A methionine on one of the target's helices gave this site its character, offering a flexible, nonpolar side chain close to acidic and basic residues. The target was a multidrug transporter from Thermoplasmata, possibly just one domain of it, and the binder was a 90-residue minibinder. All structures were computed, and every gain, loss or tie in binding was judged by calculation rather than measured.

Target sequence: MKNRENMSAEDLRKESDWALFRERRQEWIGKYYTRLLTECAEDLYGPGTPSERFWNLEKHIREKKRILWRLDEFSRTTMHRVITDMLELNVITFADLEGFSDLFTECVKDALDMRKSIPD

Starting binder: MKKEEELFKEFKELAKEFIKEAKKNKKLKKNAEKIKRSVEYLNSDDDDDYEAWIMEFLEFIKRFAKSNKELEKIYKEMEKIFKEFEEAEE

In silico complex, binder last:
Amino acid sequence: MKNRENMSAEDLRKESDWALFRERRQEWIGKYYTRLLTECAEDLYGPGTPSERFWNLEKHIREKKRILWRLDEFSRTTMHRVITDMLELNVITFADLEGFSDLFTECVKDALDMRKSIPD
Amino acid sequence: MKKEEELFKEFKELAKEFIKEAKKNKKLKKNAEKIKRSVEYLNSDDDDDYEAWIMEFLEFIKRFAKSNKELEKIYKEMEKIFKEFEEAEE
Repeated sequence: MKNRENMSAEDLRKESDWALFRERRQEWIGKYYTRLLTECAEDLYGPGTPSERFWNLEKHIREKKRILWRLDEFSRTTMHRVITDMLELNVITFADLEGFSDLFTECVKDALDMRKSIPD
Repeated sequence: MKKEEELFKEFKELAKEFIKEAKKNKKLKKNAEKIKRSVEYLNSDDDDDYEAWIMEFLEFIKRFAKSNKELEKIYKEMEKIFKEFEEAEE
């Protein structure tokens, strides 16, 4: 009631974006897990002594766990950053954002541009 | 002890100072406008997630803040507000 009374057209578009994210996020996260499993198989069956392969695999999983926790975040507040991260990691493309509002897509593009333009 | 609303308002004032400072640098001015637009998309009138908003904003600007000494100073002030926020909730 109070949200509907105070919701602008902008607020409604943000809720539409959120609904799309809710619908699509699991497929997108699944793509990243598939890539990670391929990388882990390379550790497991690749070159090196059995000890080296075991500890390389452990290190790989440990390092990617932080990324996975962040990609799995599920809130309106984190949606923008999660999708930006997925684009940066090449898990998804802008084609996957079809149906999202123009403002959201522009904000994500701006975020990616800023990450690329920041000097070291 | 400060209330969460006062800390959030103080944080938002520092965020405005950060954007204003970034606009003084010709190389950073375009990025400052992008930050402002993204803040408007992220901003909610709901009061229930100040900490998450602060965390996302700090992470969003972190790489950008490291590129300039004056921005990094403001960033560190914002981090102090976040730490006060965490301590107030403890």

The binder began with its second and third helices against the target. Its Lys34, Ile35, Phe60 and Phe64 gathered around that methionine, Met114, while salt bridges reached the target's Arg70, Arg81, Glu106, Asp110 and Asp113. Each candidate was made by editing the working design, the best binder up to that point.

## Candidate 1: position 38

Introducing serine 38 to valine into the binder raised its predicted affinity. The serine, on helix 2, had only grazed the target's His80 and Cys107, whereas valine packed against Cys107. A small nonpolar side chain probably suited the cysteine's surface better than a hydroxyl did. This became the working design.

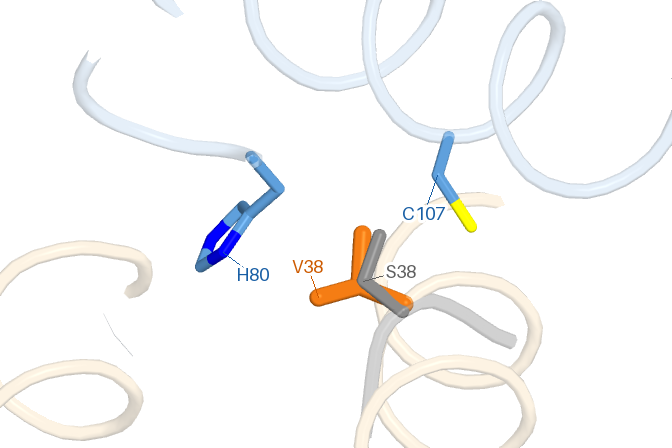
Serine 38 to valine beside target His80 and Cys107, with the old side chain gray, the new one orange and target residues blue. In every panel, a dashed line is a polar contact in that particular model; the text counts only contacts that most of the models share.

## Candidate 2: positions 41, 56 and 64

The binder was altered by tyrosine 41 to methionine, glutamate 56 to histidine and phenylalanine 64 to isoleucine. Its predicted grip loosened, and the edits were dropped. On the target, the tyrosine had lain against Lys14, Met79, Leu103, Phe104 and Cys107 and hydrogen-bonded to Asp17. The glutamate had paired with Arg81, and the phenylalanine had covered Met114 and Ile118. No reliable bound arrangement emerged, and no single edit could be blamed.

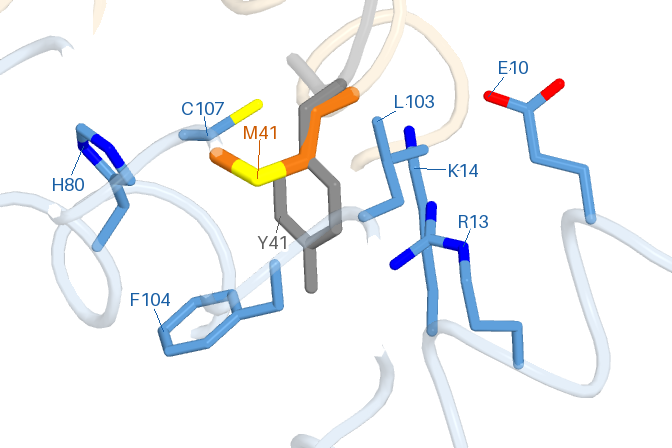
Tyrosine 41 to methionine, near target Lys14, Leu103, Phe104 and Cys107.

## Candidate 3: position 41

The tyrosine 41 to histidine variant was assessed next, and its predicted binding was far weaker than the working design's. It could not be placed confidently, so its contacts were unknown. The shorter ring may have lost tyrosine's packing and its reach to target Asp17 without offering a substitute interaction. Tyrosine stayed.

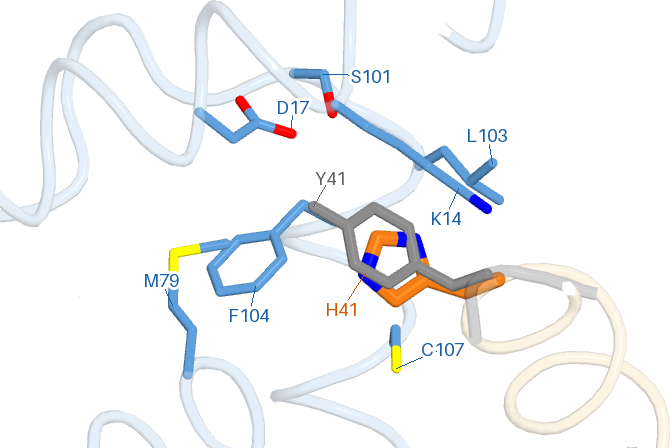
Tyrosine 41 to histidine, near target Lys14, Asp17, Phe104 and Cys107.

## Candidate 4: position 64

For phenylalanine 64 to valine, the computed call was that binding fell sharply. Again the modelled complex was uncertain. The ring on helix 3 had spanned target Met114 and Ile118, and valine, though nonpolar, was probably too short to replace it. Its branching near the backbone also tends to suit helices poorly. Phenylalanine was kept.

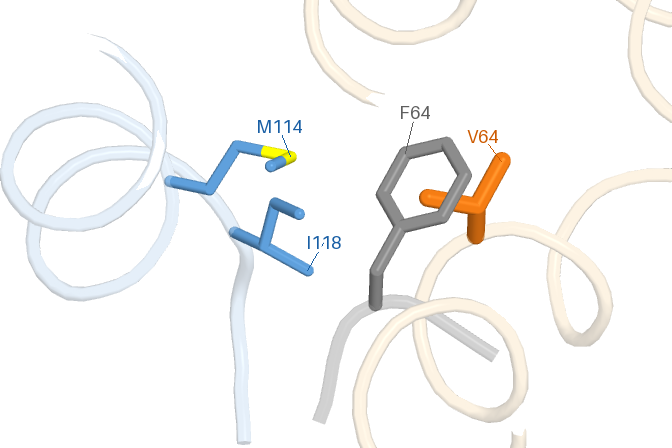
Phenylalanine 64 to valine, near target Met114 and Ile118.

## Candidate 5: positions 47, 49 and 55

The variant combining aspartate 47 to proline, aspartate 49 to glutamate and methionine 55 to arginine was expected to bind more tightly than the working design. Of these helix 3 residues, only Asp47 had even brushed the target, at Thr77. Now Glu49 hydrogen-bonded to that threonine, and the binder's Val38 gained packing on target His80. Pro47 and Arg55 made no lasting contact. All three edits went forward, their separate contributions unresolved.

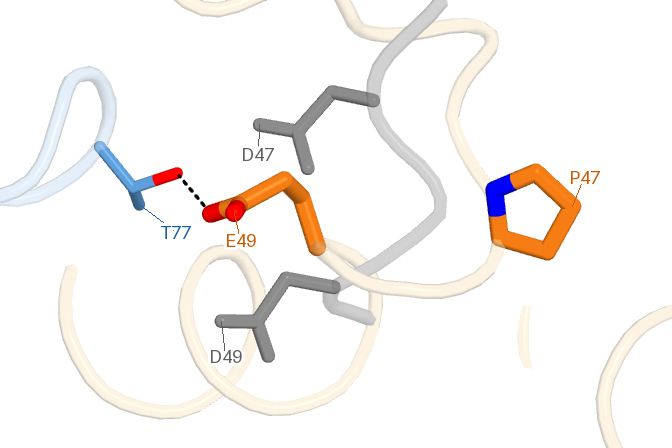
Aspartate 49 to glutamate and aspartate 47 to proline, near target Thr77.

## Candidate 6: position 49

Glutamate 49 to aspartate, set against the working design, gave a predicted tie. The shorter acid lost the hydrogen bond to target Thr77, while contacts elsewhere came and went. This reversal suggested that the bond had not been the main source of the preceding gain. Proline can steady the start of a helix, but neither it nor Arg55 was tested alone. Glu49 remained.

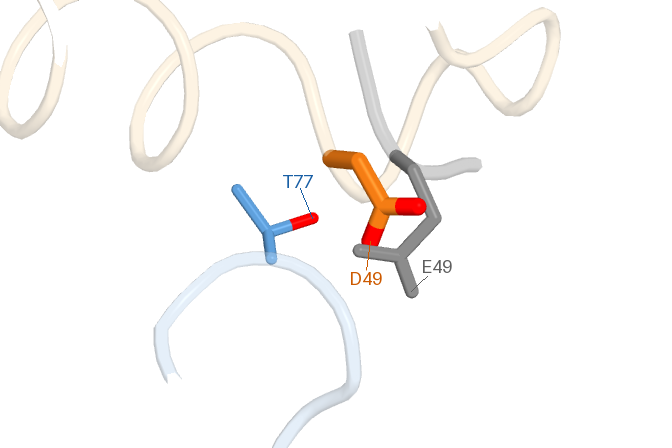
Glutamate 49 to aspartate, near target Thr77.

## Candidate 7: position 46

Introducing aspartate 46 to tryptophan left predicted affinity about the same. Neither residue held a steady contact with the target from this binder loop, so the large ring apparently had nothing to settle against. The edit was not adopted.

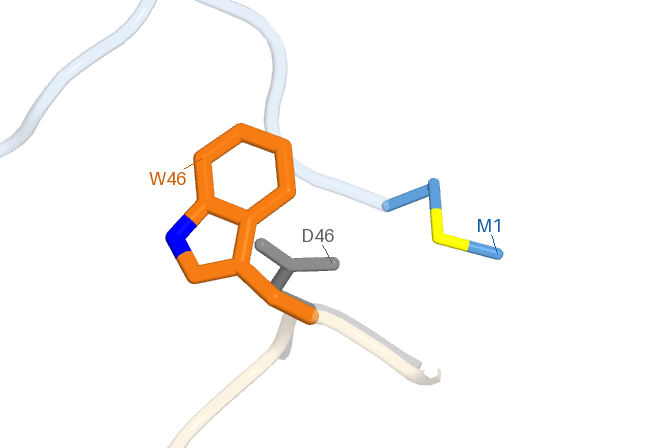
Aspartate 46 to tryptophan, with target Met1.

## Candidate 8: position 56

The binder was altered by glutamate 56 to phenylalanine, which loosened its modelled grip. Glutamate, on helix 3, had packed on target Thr77 and Thr78 and formed a salt bridge with Arg81, despite lying near the like-charged Glu73. Phenylalanine merely leaned on Arg81. Losing the charge pair seemed to cost more than relieving the repulsion saved, and glutamate stayed.

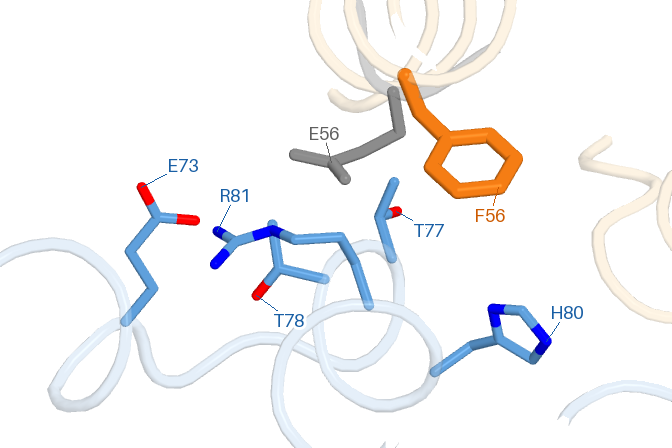
Glutamate 56 to phenylalanine, near target Glu73, Thr77, Thr78 and Arg81.

## Candidate 9: position 34

Assessment of the lysine 34 to isoleucine variant put its predicted binding on par with the working design's. Isoleucine preserved this helix 2 position's packing on target Asp110 and Met114 but gave up the salt bridge to Asp113. That bridge therefore looked dispensable, perhaps because water competes well for exposed charges. Lysine was retained.

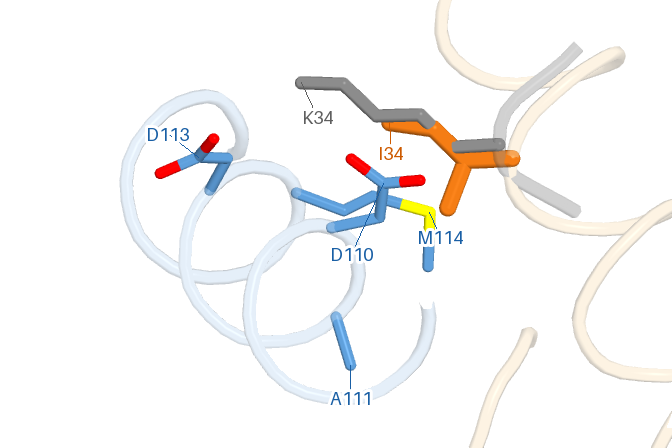
Lysine 34 to isoleucine, near target Asp110, Asp113 and Met114.

## Candidate 10: position 56

The computed call for glutamate 56 to asparagine was that binding went down. Asparagine still touched target Arg81 and hydrogen-bonded to it, but the salt bridge and threonine packing disappeared. A shorter, neutral partner appeared to be a poor substitute for the acid. The working design stood.

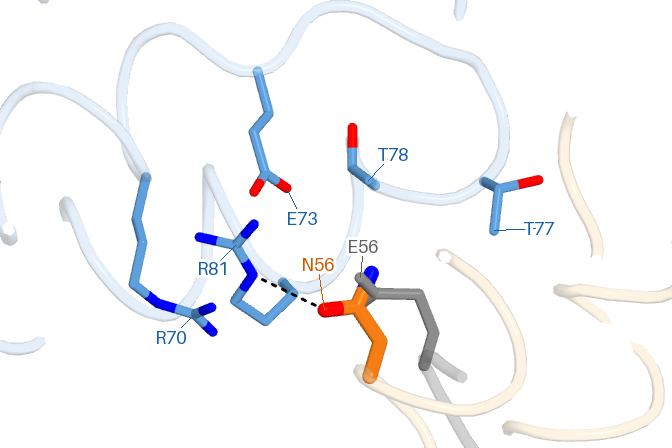
Glutamate 56 to asparagine, near target Thr77, Thr78 and Arg81.

## Candidate 11: position 42

The leucine 42 to methionine variant was expected to bind more tightly than the working design. Leucine, on helix 2, had skimmed target Thr77 and His80, and methionine only skimmed Thr77, so direct contacts did not explain the gain. Elsewhere, the binder's Glu49 reached target Ser75, its Trp53 met Thr77 and its Arg63 met Ile118, while its Arg37 left Cys107. The flexible methionine may have let the helices settle differently. It was carried forward.

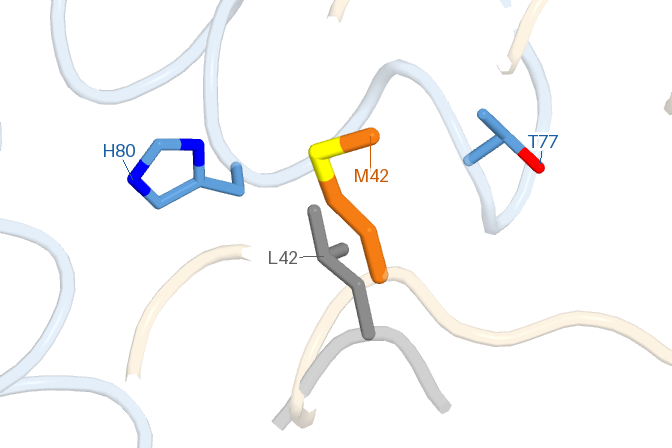
Leucine 42 to methionine, near target Thr77 and His80.

## Candidate 12: positions 56, 60 and 64

Glutamate 56 to arginine, phenylalanine 60 to alanine and phenylalanine 64 to leucine together faced the working design, which held a large predicted advantage and stayed. The variant had no dependable placement. It put a positive charge where the partner of target Arg81 had been, and removed the rings covering target Ala111, Met114 and Ile118. Any of these changes could have contributed.

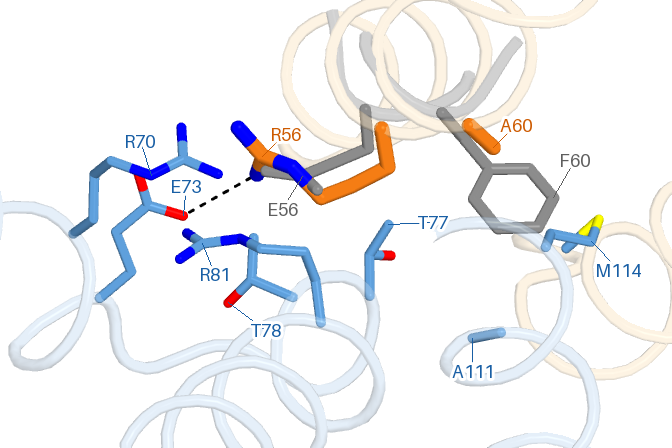
Glutamate 56 to arginine and phenylalanine 60 to alanine, near target Arg81, Ala111 and Met114.

## Candidate 13: position 41

Introducing tyrosine 41 to glutamate raised predicted affinity. Glutamate gave up some packing and the hydrogen bond to target Asp17, whose like charge now lay close. However, it still rested on target Phe104 and Cys107 and formed a new salt bridge with Arg13. The backbone of binder Asn43 also bonded to target Lys14. A ring was evidently unnecessary, plausibly because glutamate combined a packable stem with a charged tip. This became the working design.

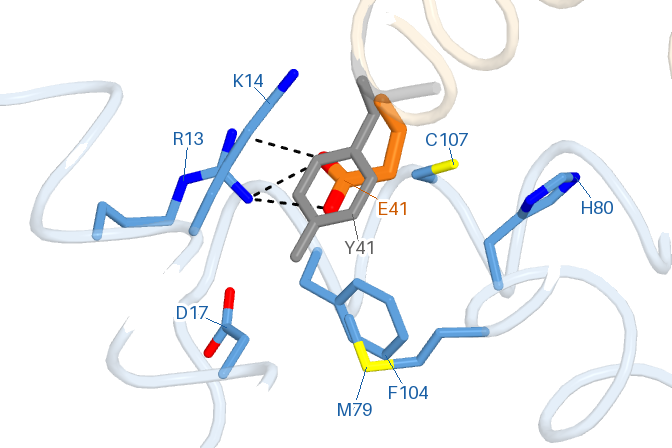
Tyrosine 41 to glutamate, near target Arg13, Asp17, Phe104 and Cys107.

## Candidate 14: positions 31, 41 and 52

The binder was altered by asparagine 31 to histidine, glutamate 41 to aspartate and alanine 52 to leucine. Its predicted grip loosened greatly, and the set was discarded. His31 hardly reached target Met114, where asparagine had packed. Asp41 kept the bridge to target Arg13 but lost Phe104, while Leu52 added target Thr78 to its Thr77 contact. Binder contacts with target Lys2, Lys14 and His80 also vanished. The loss could not be assigned to one edit.

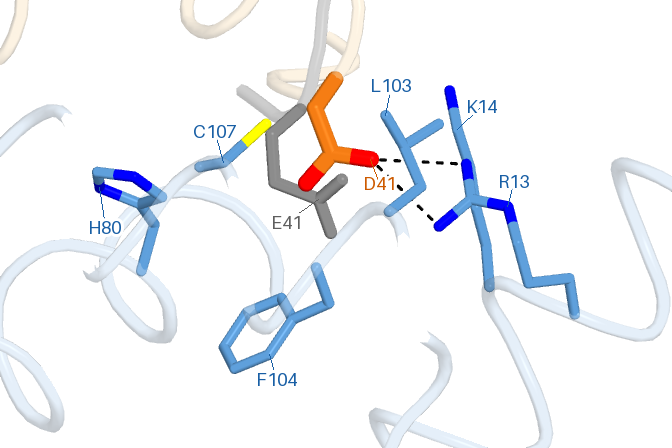
Glutamate 41 to aspartate, near target Arg13, Phe104 and Cys107.

## Candidate 15: position 67

When the serine 67 to arginine variant was assessed, its computed binding matched the working design's. Serine, on helix 3, had no stable target contact, and arginine just grazed target Ile118. The position seemed too peripheral to matter, and serine stayed.

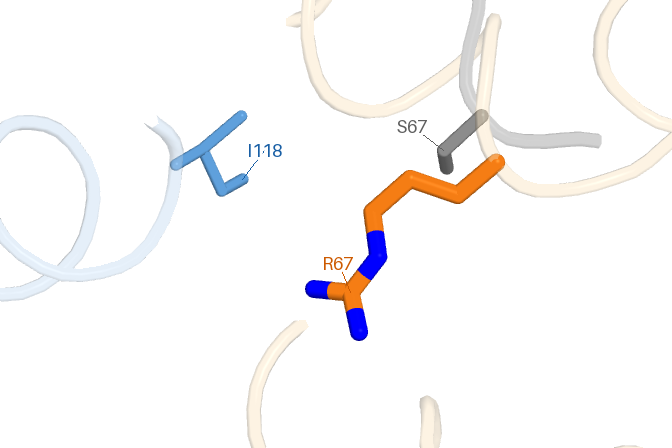
Serine 67 to arginine, near target Ile118.

## Candidate 16: position 41

For glutamate 41 to asparagine, the call was a fall in predicted binding. Asparagine kept target Cys107, but exchanged the Arg13 salt bridge for a hydrogen bond and, like aspartate, missed Phe104. Both charge and length may thus have helped glutamate, which was kept.

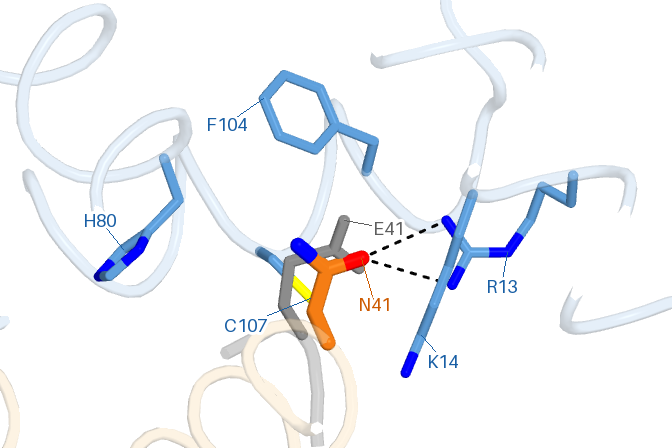
Glutamate 41 to asparagine, near target Arg13, Phe104 and Cys107.

## Candidate 17: position 31

The asparagine 31 to phenylalanine variant was expected to bind about as well as the working design. From helix 2, the ring maintained packing on target Met114 and added Ser117. Extra contact at this edge apparently bought little, and the edit was left out.

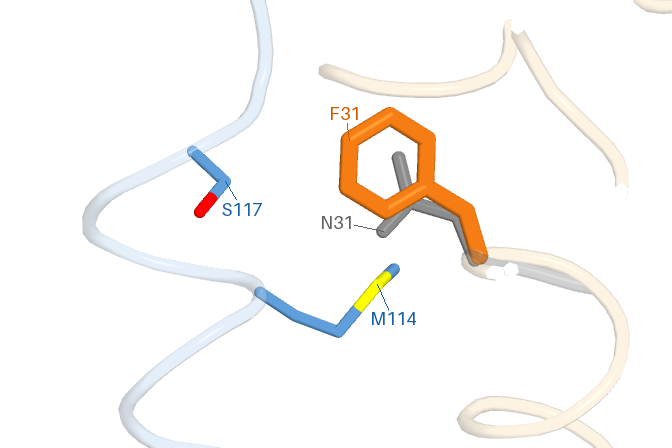
Asparagine 31 to phenylalanine, near target Met114 and Ser117.

## Candidate 18: position 35

Isoleucine 35 to leucine, compared with the working design, left the predicted advantage with the working design. Both isomers packed on target Met114 from helix 2, so the contacts gave no explanation. Their different branching may have altered the fit. Isoleucine remained.

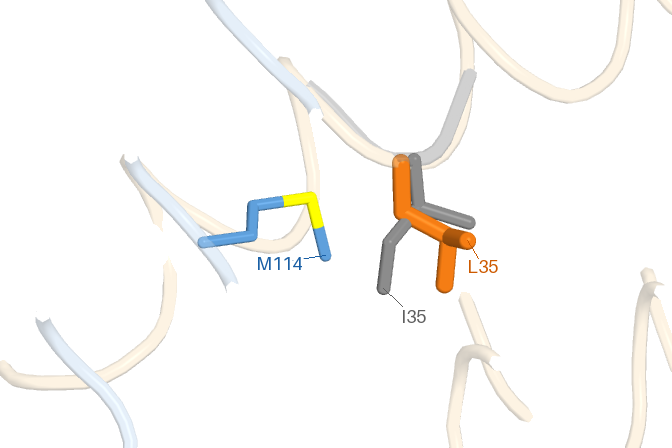
Isoleucine 35 to leucine, near target Met114.

## Candidate 19: position 37

Introducing arginine 37 to tryptophan lowered predicted affinity greatly. Tryptophan packed on target Leu103 and Cys107 but sacrificed the salt bridge from helix 2 to Asp110. The binder's Asn31, Asn43 and Asp45 also lost their holds on target Met114, Lys14 and Lys2, respectively. The ring may have shifted the binder as well as removing a useful charge. Arginine stayed.

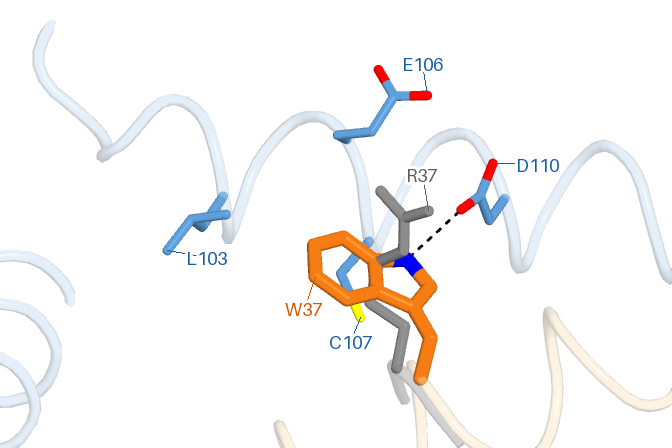
Arginine 37 to tryptophan, near target Leu103, Cys107 and Asp110.

## What the target favored

The best design overall was candidate 13, carrying Val38, Glu41, Met42, Pro47, Glu49 and Arg55. It was predicted to bind far better than the starting design, with a confidently modelled interface.

Final binder: MKKEEELFKEFKELAKEFIKEAKKNKKLKKNAEKIKRVVEEMNSDDPDEYEAWIREFLEFIKRFAKSNKELEKIYKEMEKIFKEFEEAEE

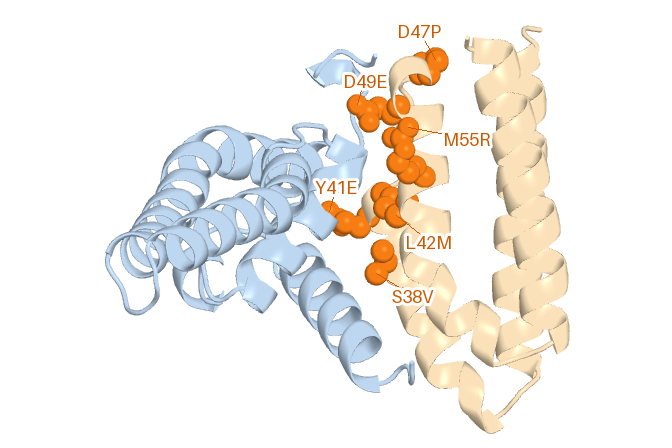
The whole final complex, with the target pale blue, the binder pale orange and side chains that differ from the start as orange spheres.

The predictions favored nonpolar cover for target Met114, supplied by the binder's Ile35, Phe60 and Phe64, although Phe60 was never edited alone. Near target His80 and Cys107, they preferred valine to serine at binder position 38 and methionine to leucine at 42. Around this packing, they favored long, complementary charges: binder Glu41 toward target Arg13, Glu56 toward Arg81, and Arg37 toward Asp110. Pro47, Glu49 and Arg55 were supported only as a group.

The same predictions argued against shrinking the binder's Phe64, swapping Ile35 for leucine, neutralizing Glu41 or Glu56, and putting tryptophan at 37. Binder positions 31, 34, 46, 49 and 67 tolerated the single edits tried there, with no predicted gain.